# A nanobody against a bacterial YdeI/OmpD-like protein

The starting design is a nanobody that sits on a mostly helical patch of its target, a bacterial bacteriocin resistance YdeI/OmpD-like protein. All structures and binding outcomes here are computed predictions, and none has been measured.

Target: METNTSIPEDLQKLFDQKETAYKNFQSFSASSKRIILEWILKAKKTETREKRIVHTVELAERNIKANH

Starting nanobody: EVQLLESGGGEVQPGGSLRLSCAASGFTISDYYMSWYRQAPGKQREWVSTISVGGYAIYAESVKGRFTISRDNAKNTLYLQMSSLRAEDTAVYYCATYSPSSGSFDEDDADYWGQGTLVTVKP

Backbone model:
């Protein structure tokens, strides 16, 4: 069963270090969060996934949605 | 007019250390994701490390705890500090750039590549 709003453990670890980014991300609409999380999930290579996670958090710090 | 110039490669004993540099010209590295890749003879190029625009560093599992990526924005230069070097680290090391507006962050989406610097870890 897939969940579109579940924050994966690796993304959550970085959000644990970046409180403002976490709060901003959680304020995004459900559909916006789903778009970002699916983009992270679609990465085929581990390094691509990690870059997408870092990008997501850095933009969220500035209240900006990645992959939009 | 854009150029990435790697330096600092050489021969080193197992357990030794080297610091690689990647001097950039024609653009400002602080606006880009900067990466190191390496290619051993007869093998495909593999990812080593990336530093984000905000300075967050990520590493391939094989180099975690031994390599440190950093940059000096005033000198427009990317660094890779390598320690505890092993024979399997022998490779040509390349730096590469990714625009933050890239849609994928895959190796194929790098904007620019350097020519490489050779690191040889003697057996």
């Amino acid at each position: 069963m897939e969940t579109n709003t579940s924050i994966p453990e690796d993304l959550q670890k970085l959000f644990d270090q970046k409180e403002t980014a976490y709060k901003n991300f959680q304020s995004f609409s459900a559909s916006s969060k789903r778009i970002i999380l699916e983009w992270i999930l679609k990465a085929k290579k581990t390094e691509t996934r990690e870059k997408r996670i870092v990008h997501t958090v850095e933009l969220a710090e500035r209240n900006i949605k990645a992959n939009h | 007019e854009v150029q990435l110039l790697e330096s600092g490669g050489g021969e080193v004993q197992p357990g030794g250390s080297l610091r690689l540099s990647c001097a950039a010209s024609g653009f400002t590295i602080s606006d880009y994701y900067m990466s190191w890749y390496r290619q051993a003879p007869g093998k495909q190029r593999e990812w080593v490390s990336t530093i984000s625009v905000g300075g967050y560093a990520i590493y391939a599992e094989s180099v975690k705890g031994r390599f440190t990526i950093s940059r000096d924005n005033a000198k427009n230069t990317l660094y890779l500090q390598m320690s505890s070097l092993r024979a399997e680290d022998t490779a040509v090391y390349y730096c590469a750039t990714y625009s933050p507006s890239s849609g994928s962050f895959d190796e194929d989406d790098a904007d620019y590549w350097g020519q490489g610097t050779l690191v040889t870890v003697k057996p």

Residues are numbered sequentially along each chain, not by an antibody scheme. The nanobody's Tyr33, in CDR1, meets target His55. In CDR2, Ser52 and Gly54 hydrogen-bond to target Glu58, while Tyr56 lies against target Leu14 and Val54. Framework residues Tyr37 and Trp47 reach target Lys51 and Glu47, respectively, and CDR3 sets Phe105 among target Trp39, Lys51 and His55.

Each step mutates the reference, meaning the best nanobody so far.

## Tyr33 and the CDR3 loop

What happens on changing Tyr33 to His, Pro100 to His and Ser104 to Asn? Tyr33 rests on target His55, both it and the Pro100 backbone hydrogen-bond to that histidine, and the Ser104 backbone bonds to target Arg52.

The combination is predicted to impair binding and is dropped. Asn104 adds a hydrogen bond to target Trp39, but Gly103 loses its own, His100 has no stable contact, and His33 keeps only a hydrogen bond to His55. Reduced contact with His55 may outweigh the gain.

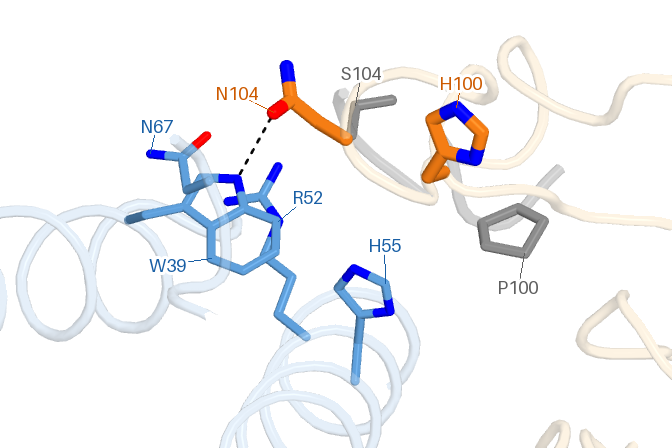
Ser104 to Asn and Pro100 to His near target Trp39, Arg52 and His55, with old side chains gray, new ones orange and target residues blue. In every panel, a dashed line is a polar contact in that particular model; a bond that most other predictions lack is treated as absent in the text.

How does the design fare with Tyr98 to Glu and Gly103 to Thr? Tyr98 only grazes target Lys51, and the Gly103 backbone hydrogen-bonds to target Trp39.

Predicted affinity is higher, and this becomes the reference. Glu98 forms a salt bridge with Lys51, Thr103 has no lasting partner, and several backbone bonds rearrange. Pairing opposite charges is a plausible source of the gain, although the mutations are not separated.

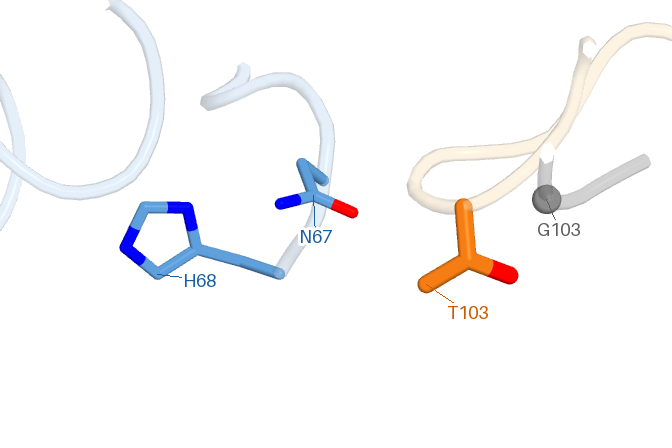
Gly103 to Thr beside target Asn67 and His68.

What follows from Pro100 to Leu with Phe105 to Ser? Pro100 now has no regular contact, whereas Phe105 touches target Trp39, Lys51 and His55 and bonds to Arg52 through its backbone.

The modelled interaction gets weaker, so the reference stands. Leu100 reaches Lys51 and His55, but Ser105 holds nothing. A small polar side chain probably cannot replace the ring's broad surface.

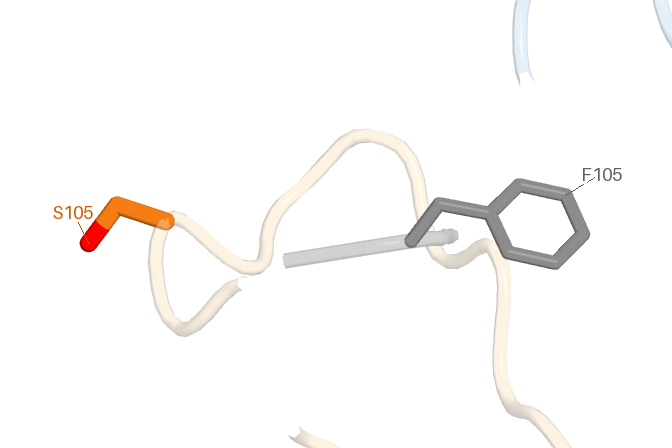
Phe105 to Ser, with the old binder laid onto the new pose.

And Glu107 to Leu? The glutamate lies against target Lys44, Lys45 and Thr48, hydrogen-bonding to the threonine and both lysine backbones.

This is a poorer predicted binder and is set aside. Leu107 touches target Glu47 instead, and Phe105 loses its bond to target Arg52. A hydrocarbon side chain cannot accept hydrogen bonds, which likely explains the cost.

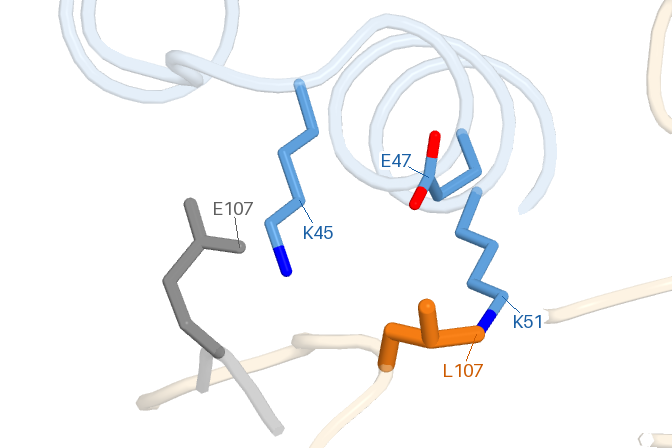
Glu107 to Leu near target Lys45, Glu47 and Lys51, with the old binder overlaid on the new pose.

## Along the helix from Glu50 to Glu58

What does Ile58 to Lys do? The nanobody's isoleucine sits against target Glu50 and Lys51.

Predicted affinity is far lower, and the mutation is discarded. The complex cannot be placed reliably, so no new contacts can be read. One possibility is that a positive charge next to Lys51 is a poor substitute for nonpolar packing.

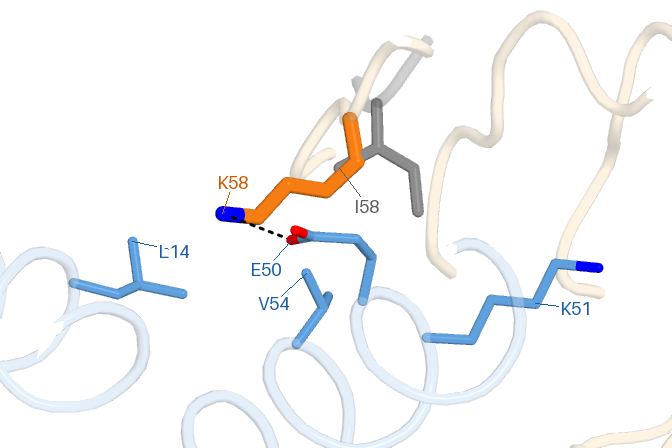
Ile58 to Lys with target Leu14, Glu50, Lys51 and Val54.

How about Gly54 to Leu, where the glycine backbone hydrogen-bonds to target Glu58?

Predicted affinity is about the same, and glycine stays. Leu54 keeps the bond and leans on Glu58, and its CDR2 neighbours gain contacts, but Phe105 parts from target Trp39. These changes may offset one another.

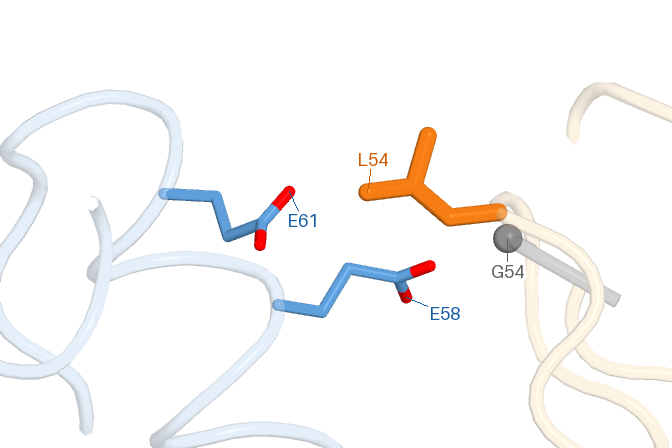
Gly54 to Leu beside target Glu58 and Glu61.

What is the effect of Ser101 to Pro, at a CDR3 position that just brushes target His55?

It is expected to reduce affinity and is not kept. Pro101 gains a backbone hydrogen bond to His55, while Glu107 loses its packing against target Lys45. The contacts do not clearly explain the result, though proline may restrict the loop's shape.

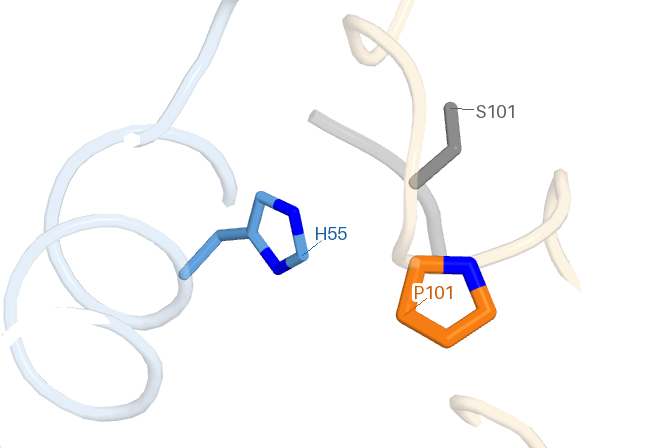
Ser101 to Pro beside target His55.

What if the mutation is Ile58 to Leu, again replacing the side chain that rests on target Glu50 and Lys51?

The modelled interaction gets stronger, and Leu58 joins the reference. It keeps both contacts and also reaches target Val54. Leucine has the same size as isoleucine but branches farther from the backbone, which seems to fit this surface better.

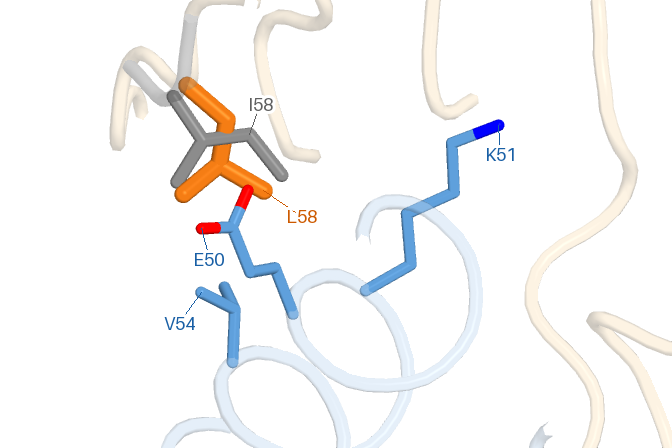
Ile58 to Leu with target Glu50, Lys51 and Val54.

## CDR3 and the edges of the interface

What comes of Glu98 to His, Pro100 to Ala and Ala110 to Ile together? Glu98 makes the salt bridge with target Lys51, Pro100 skims target His55, and Ala110 has no consistent contact.

Predicted binding is essentially unchanged, as is the reference. His98 hydrogen-bonds to Lys51, while Ala100 and Ile110 stay clear of the target. Elsewhere Asp106 bonds to target Thr48, and Glu107 trades its bonds to the target backbone for a salt bridge with Lys45. These contacts may compensate for the lost charge pair.

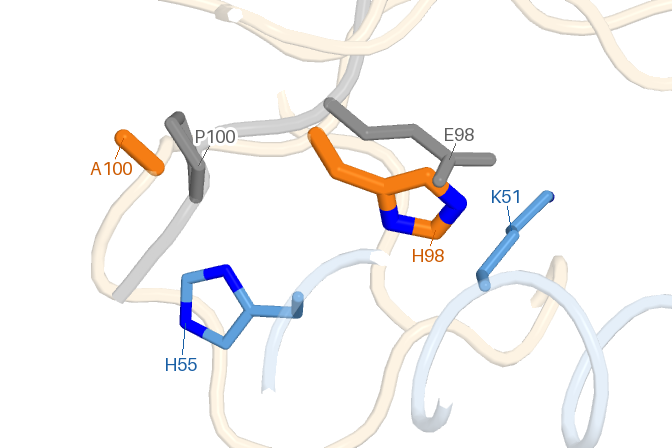
Glu98 to His and Pro100 to Ala near target Lys51 and His55.

What if Glu98 to His and Pro100 to Ala come with Asp106 to Gly instead? The first two start from the same contacts, and Asp106 has a salt bridge with target Arg52.

This set is predicted to impair binding and is left behind. Gly106 only grazes target Thr48 and Arg52, His98 scarcely reaches Lys51, and Ala100 has no partner. Giving up both salt bridges may be too costly, though this variant also lacks the previous one's Ile110.

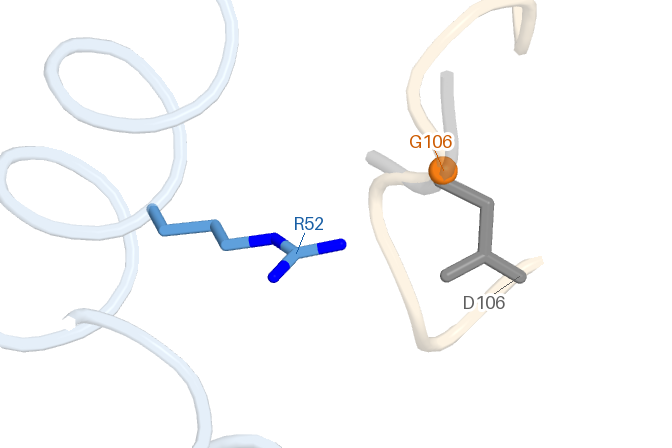
Asp106 to Gly beside target Arg52.

How do Asp31 to Asn, Thr103 to Gly and Ala110 to Ile play out? Of the old residues, only Thr103 reaches the target, lightly, at Asn67.

The result is a better predicted binder, and all three mutations enter the reference. Asn31 and Ile110 make no lasting contact, and the restored Gly103 brushes target Trp39. The Phe105 backbone gains a bond to target Thr48, and Glu107 switches to a salt bridge with target Lys45. The benefit may be indirect, through loop shape, and cannot be assigned to one mutation.

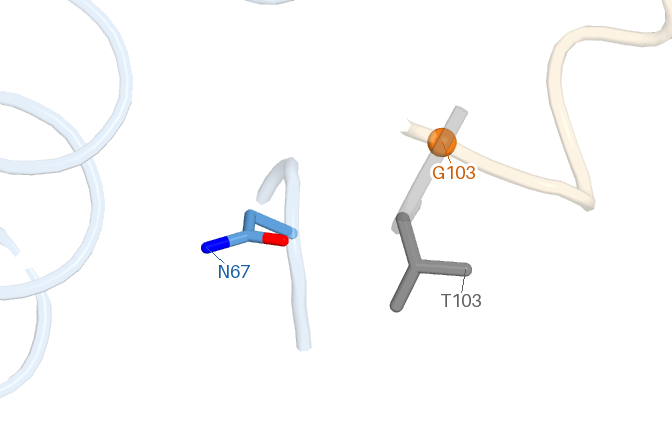
Thr103 to Gly beside target Asn67.

What happens with Gly103 to Thr plus Asp106 to Gly? In this reference, the old residues make only glancing contact with target Trp39 and Thr48, respectively.

Predicted affinity is lower, so neither is adopted. Thr103 skims target Asn67, Gly106 skims Thr48 and Arg52, and a backbone bond to Arg52 passes from the nanobody's Ser104 to Phe105. These small shifts explain little, but glycine at 106 might loosen the loop or remove a helpful negative charge.

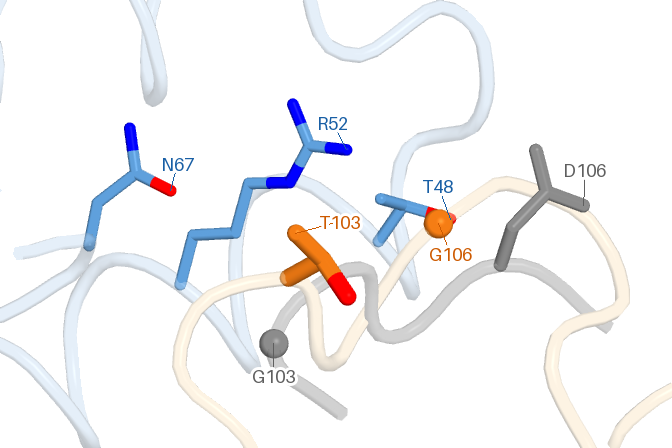
Asp106 to Gly and Gly103 to Thr near target Thr48, Arg52 and Asn67.

And if Gly103 to Thr is paired with Ala57 to Thr? Gly103 again starts at the edge of target Trp39, and Ala57 has no regular partner.

The modelled interaction is about as strong as before, and the reference holds. Thr57 stays uninvolved, while Thr103 touches target Leu59 and Ala66 and hydrogen-bonds to the Asn67 and His68 backbones. Losses at the nanobody's Ser104 and Phe105 may cancel this. The comparison suggests that Gly106 was the main liability in the previous step.

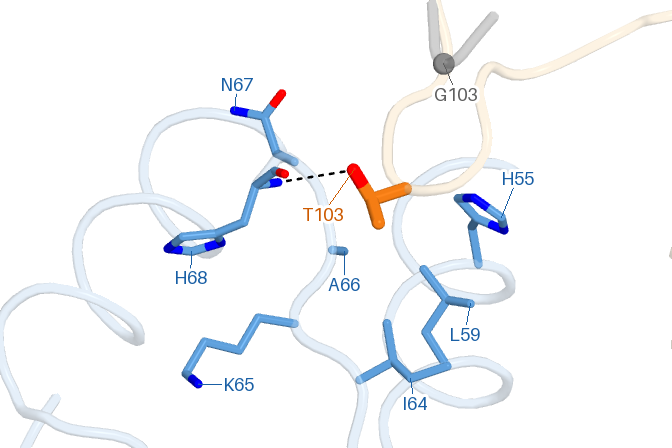
Gly103 to Thr near target Leu59, Ala66, Asn67 and His68, with the old binder overlaid on the new pose.

## Across the face from Glu58 to Lys45

What results from Tyr33 to Phe, Ser52 to Trp and Asp106 to Ser? Tyr33 lies on target His55 and bonds to its backbone, Ser52 bonds to target Glu58, and Asp106 grazes target Thr48.

The trio is expected to reduce affinity sharply and is rejected. Phe33 keeps the packing without the bond, Ser106 has no stable contact, and Trp52 presses against target Lys51, Val54 and Glu58. The nanobody shifts, and its Tyr37, Thr50 and Glu98 lose their interactions with Lys51. Tryptophan's bulk may force the shift, though it is not tested alone.

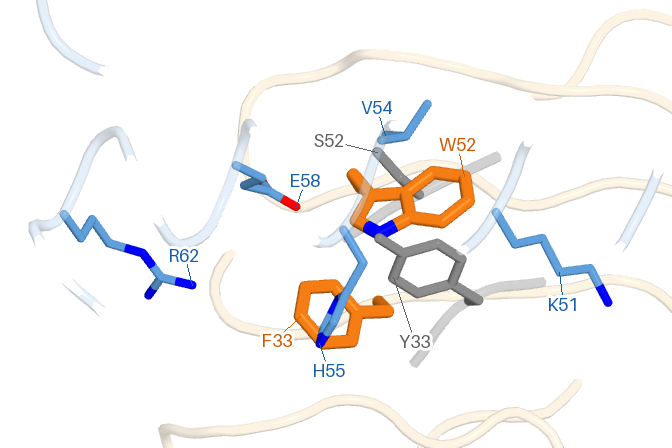
Tyr33 to Phe and Ser52 to Trp near target Lys51, Val54, His55 and Glu58.

How does the design respond to Gly55 to Asn, Ser104 to Asp and Glu107 to Gln? Gly55 brushes target Glu58, the Ser104 backbone bonds to target Arg52, and Glu107 pairs with target Lys45.

Predicted affinity hardly moves, and the reference is retained. Asn55 remains marginal, Asp104 keeps the backbone bond and adds a hydrogen bond to target Trp39, and Gln107 scarcely meets Lys45. The new bond may balance the lost salt bridge.

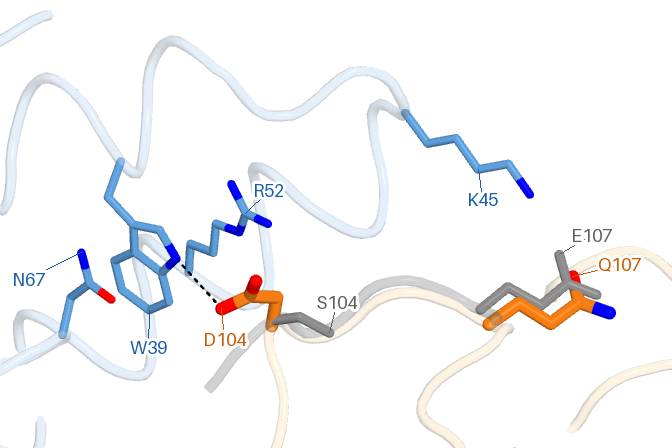
Ser104 to Asp and Glu107 to Gln near target Trp39, Lys45 and Arg52.

What about Phe105 to Glu with Asp106 to Gly? Phe105 nestles among target Trp39, Lys51, Arg52 and His55, and its backbone bonds to Thr48, which Asp106 lightly touches.

This is a far poorer predicted binder and is not carried forward. Glu105 turns to target residues 43 to 45 and Thr48, and Gly106 makes only faint contact. The nanobody also loses the Tyr37 bond to Lys51 and the Glu107 salt bridge. Vacating the aromatic site probably hurts, and Gly106 may contribute.

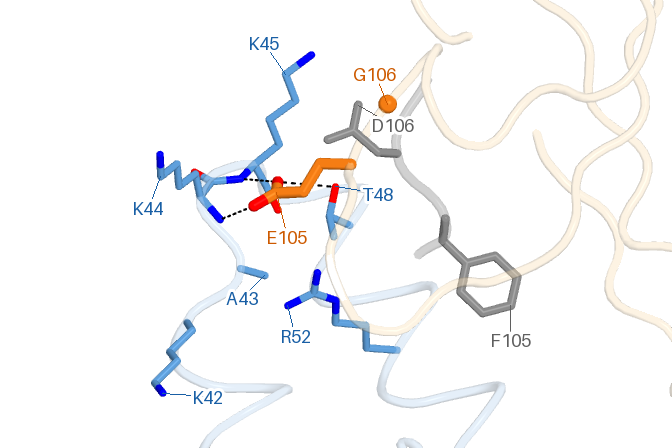
Phe105 to Glu and Asp106 to Gly near target Ala43, Lys44, Lys45 and Thr48, with the old binder overlaid on the new pose.

## The whole interface

The best design carries Asp31 to Asn, Ile58 to Leu, Tyr98 to Glu and Ala110 to Ile, with position 103 back at glycine. Its predicted affinity is far higher than the starting design's, and its interface is modelled with moderate confidence.

Final nanobody: EVQLLESGGGEVQPGGSLRLSCAASGFTISNYYMSWYRQAPGKQREWVSTISVGGYALYAESVKGRFTISRDNAKNTLYLQMSSLRAEDTAVYYCATESPSSGSFDEDDIDYWGQGTLVTVKP

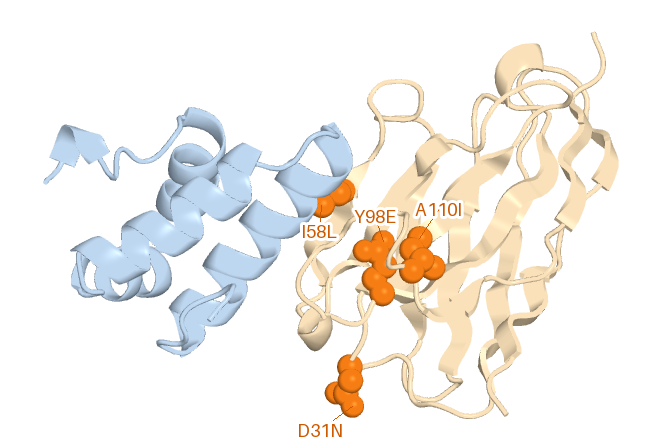
The final complex, with the target pale blue, the nanobody pale orange and side chains that differ from the start as orange spheres.

The predictions favor a binder that surrounds target Lys51, with a hydrogen bond from Tyr37, packing from Trp47 and Thr50, and a polar partner such as glutamate at 98. They favor nonpolar leucine at 58, reaching target Val54, and aromatic rings at 33 and 105 around target His55. At the edges, small polar Ser52 meets target Glu58, and Glu107 meets target Lys45, though glutamine at 107 is tolerated in one combination.

They argue against lysine at 58, proline at 101 and leucine at 107, each tested alone. From combined mutations, and so less certainly, they also discourage serine or glutamate at 105, glycine at 106 and bulk at 52. Extra contacts at the rim bring little predicted benefit when contacts at the centre are given up.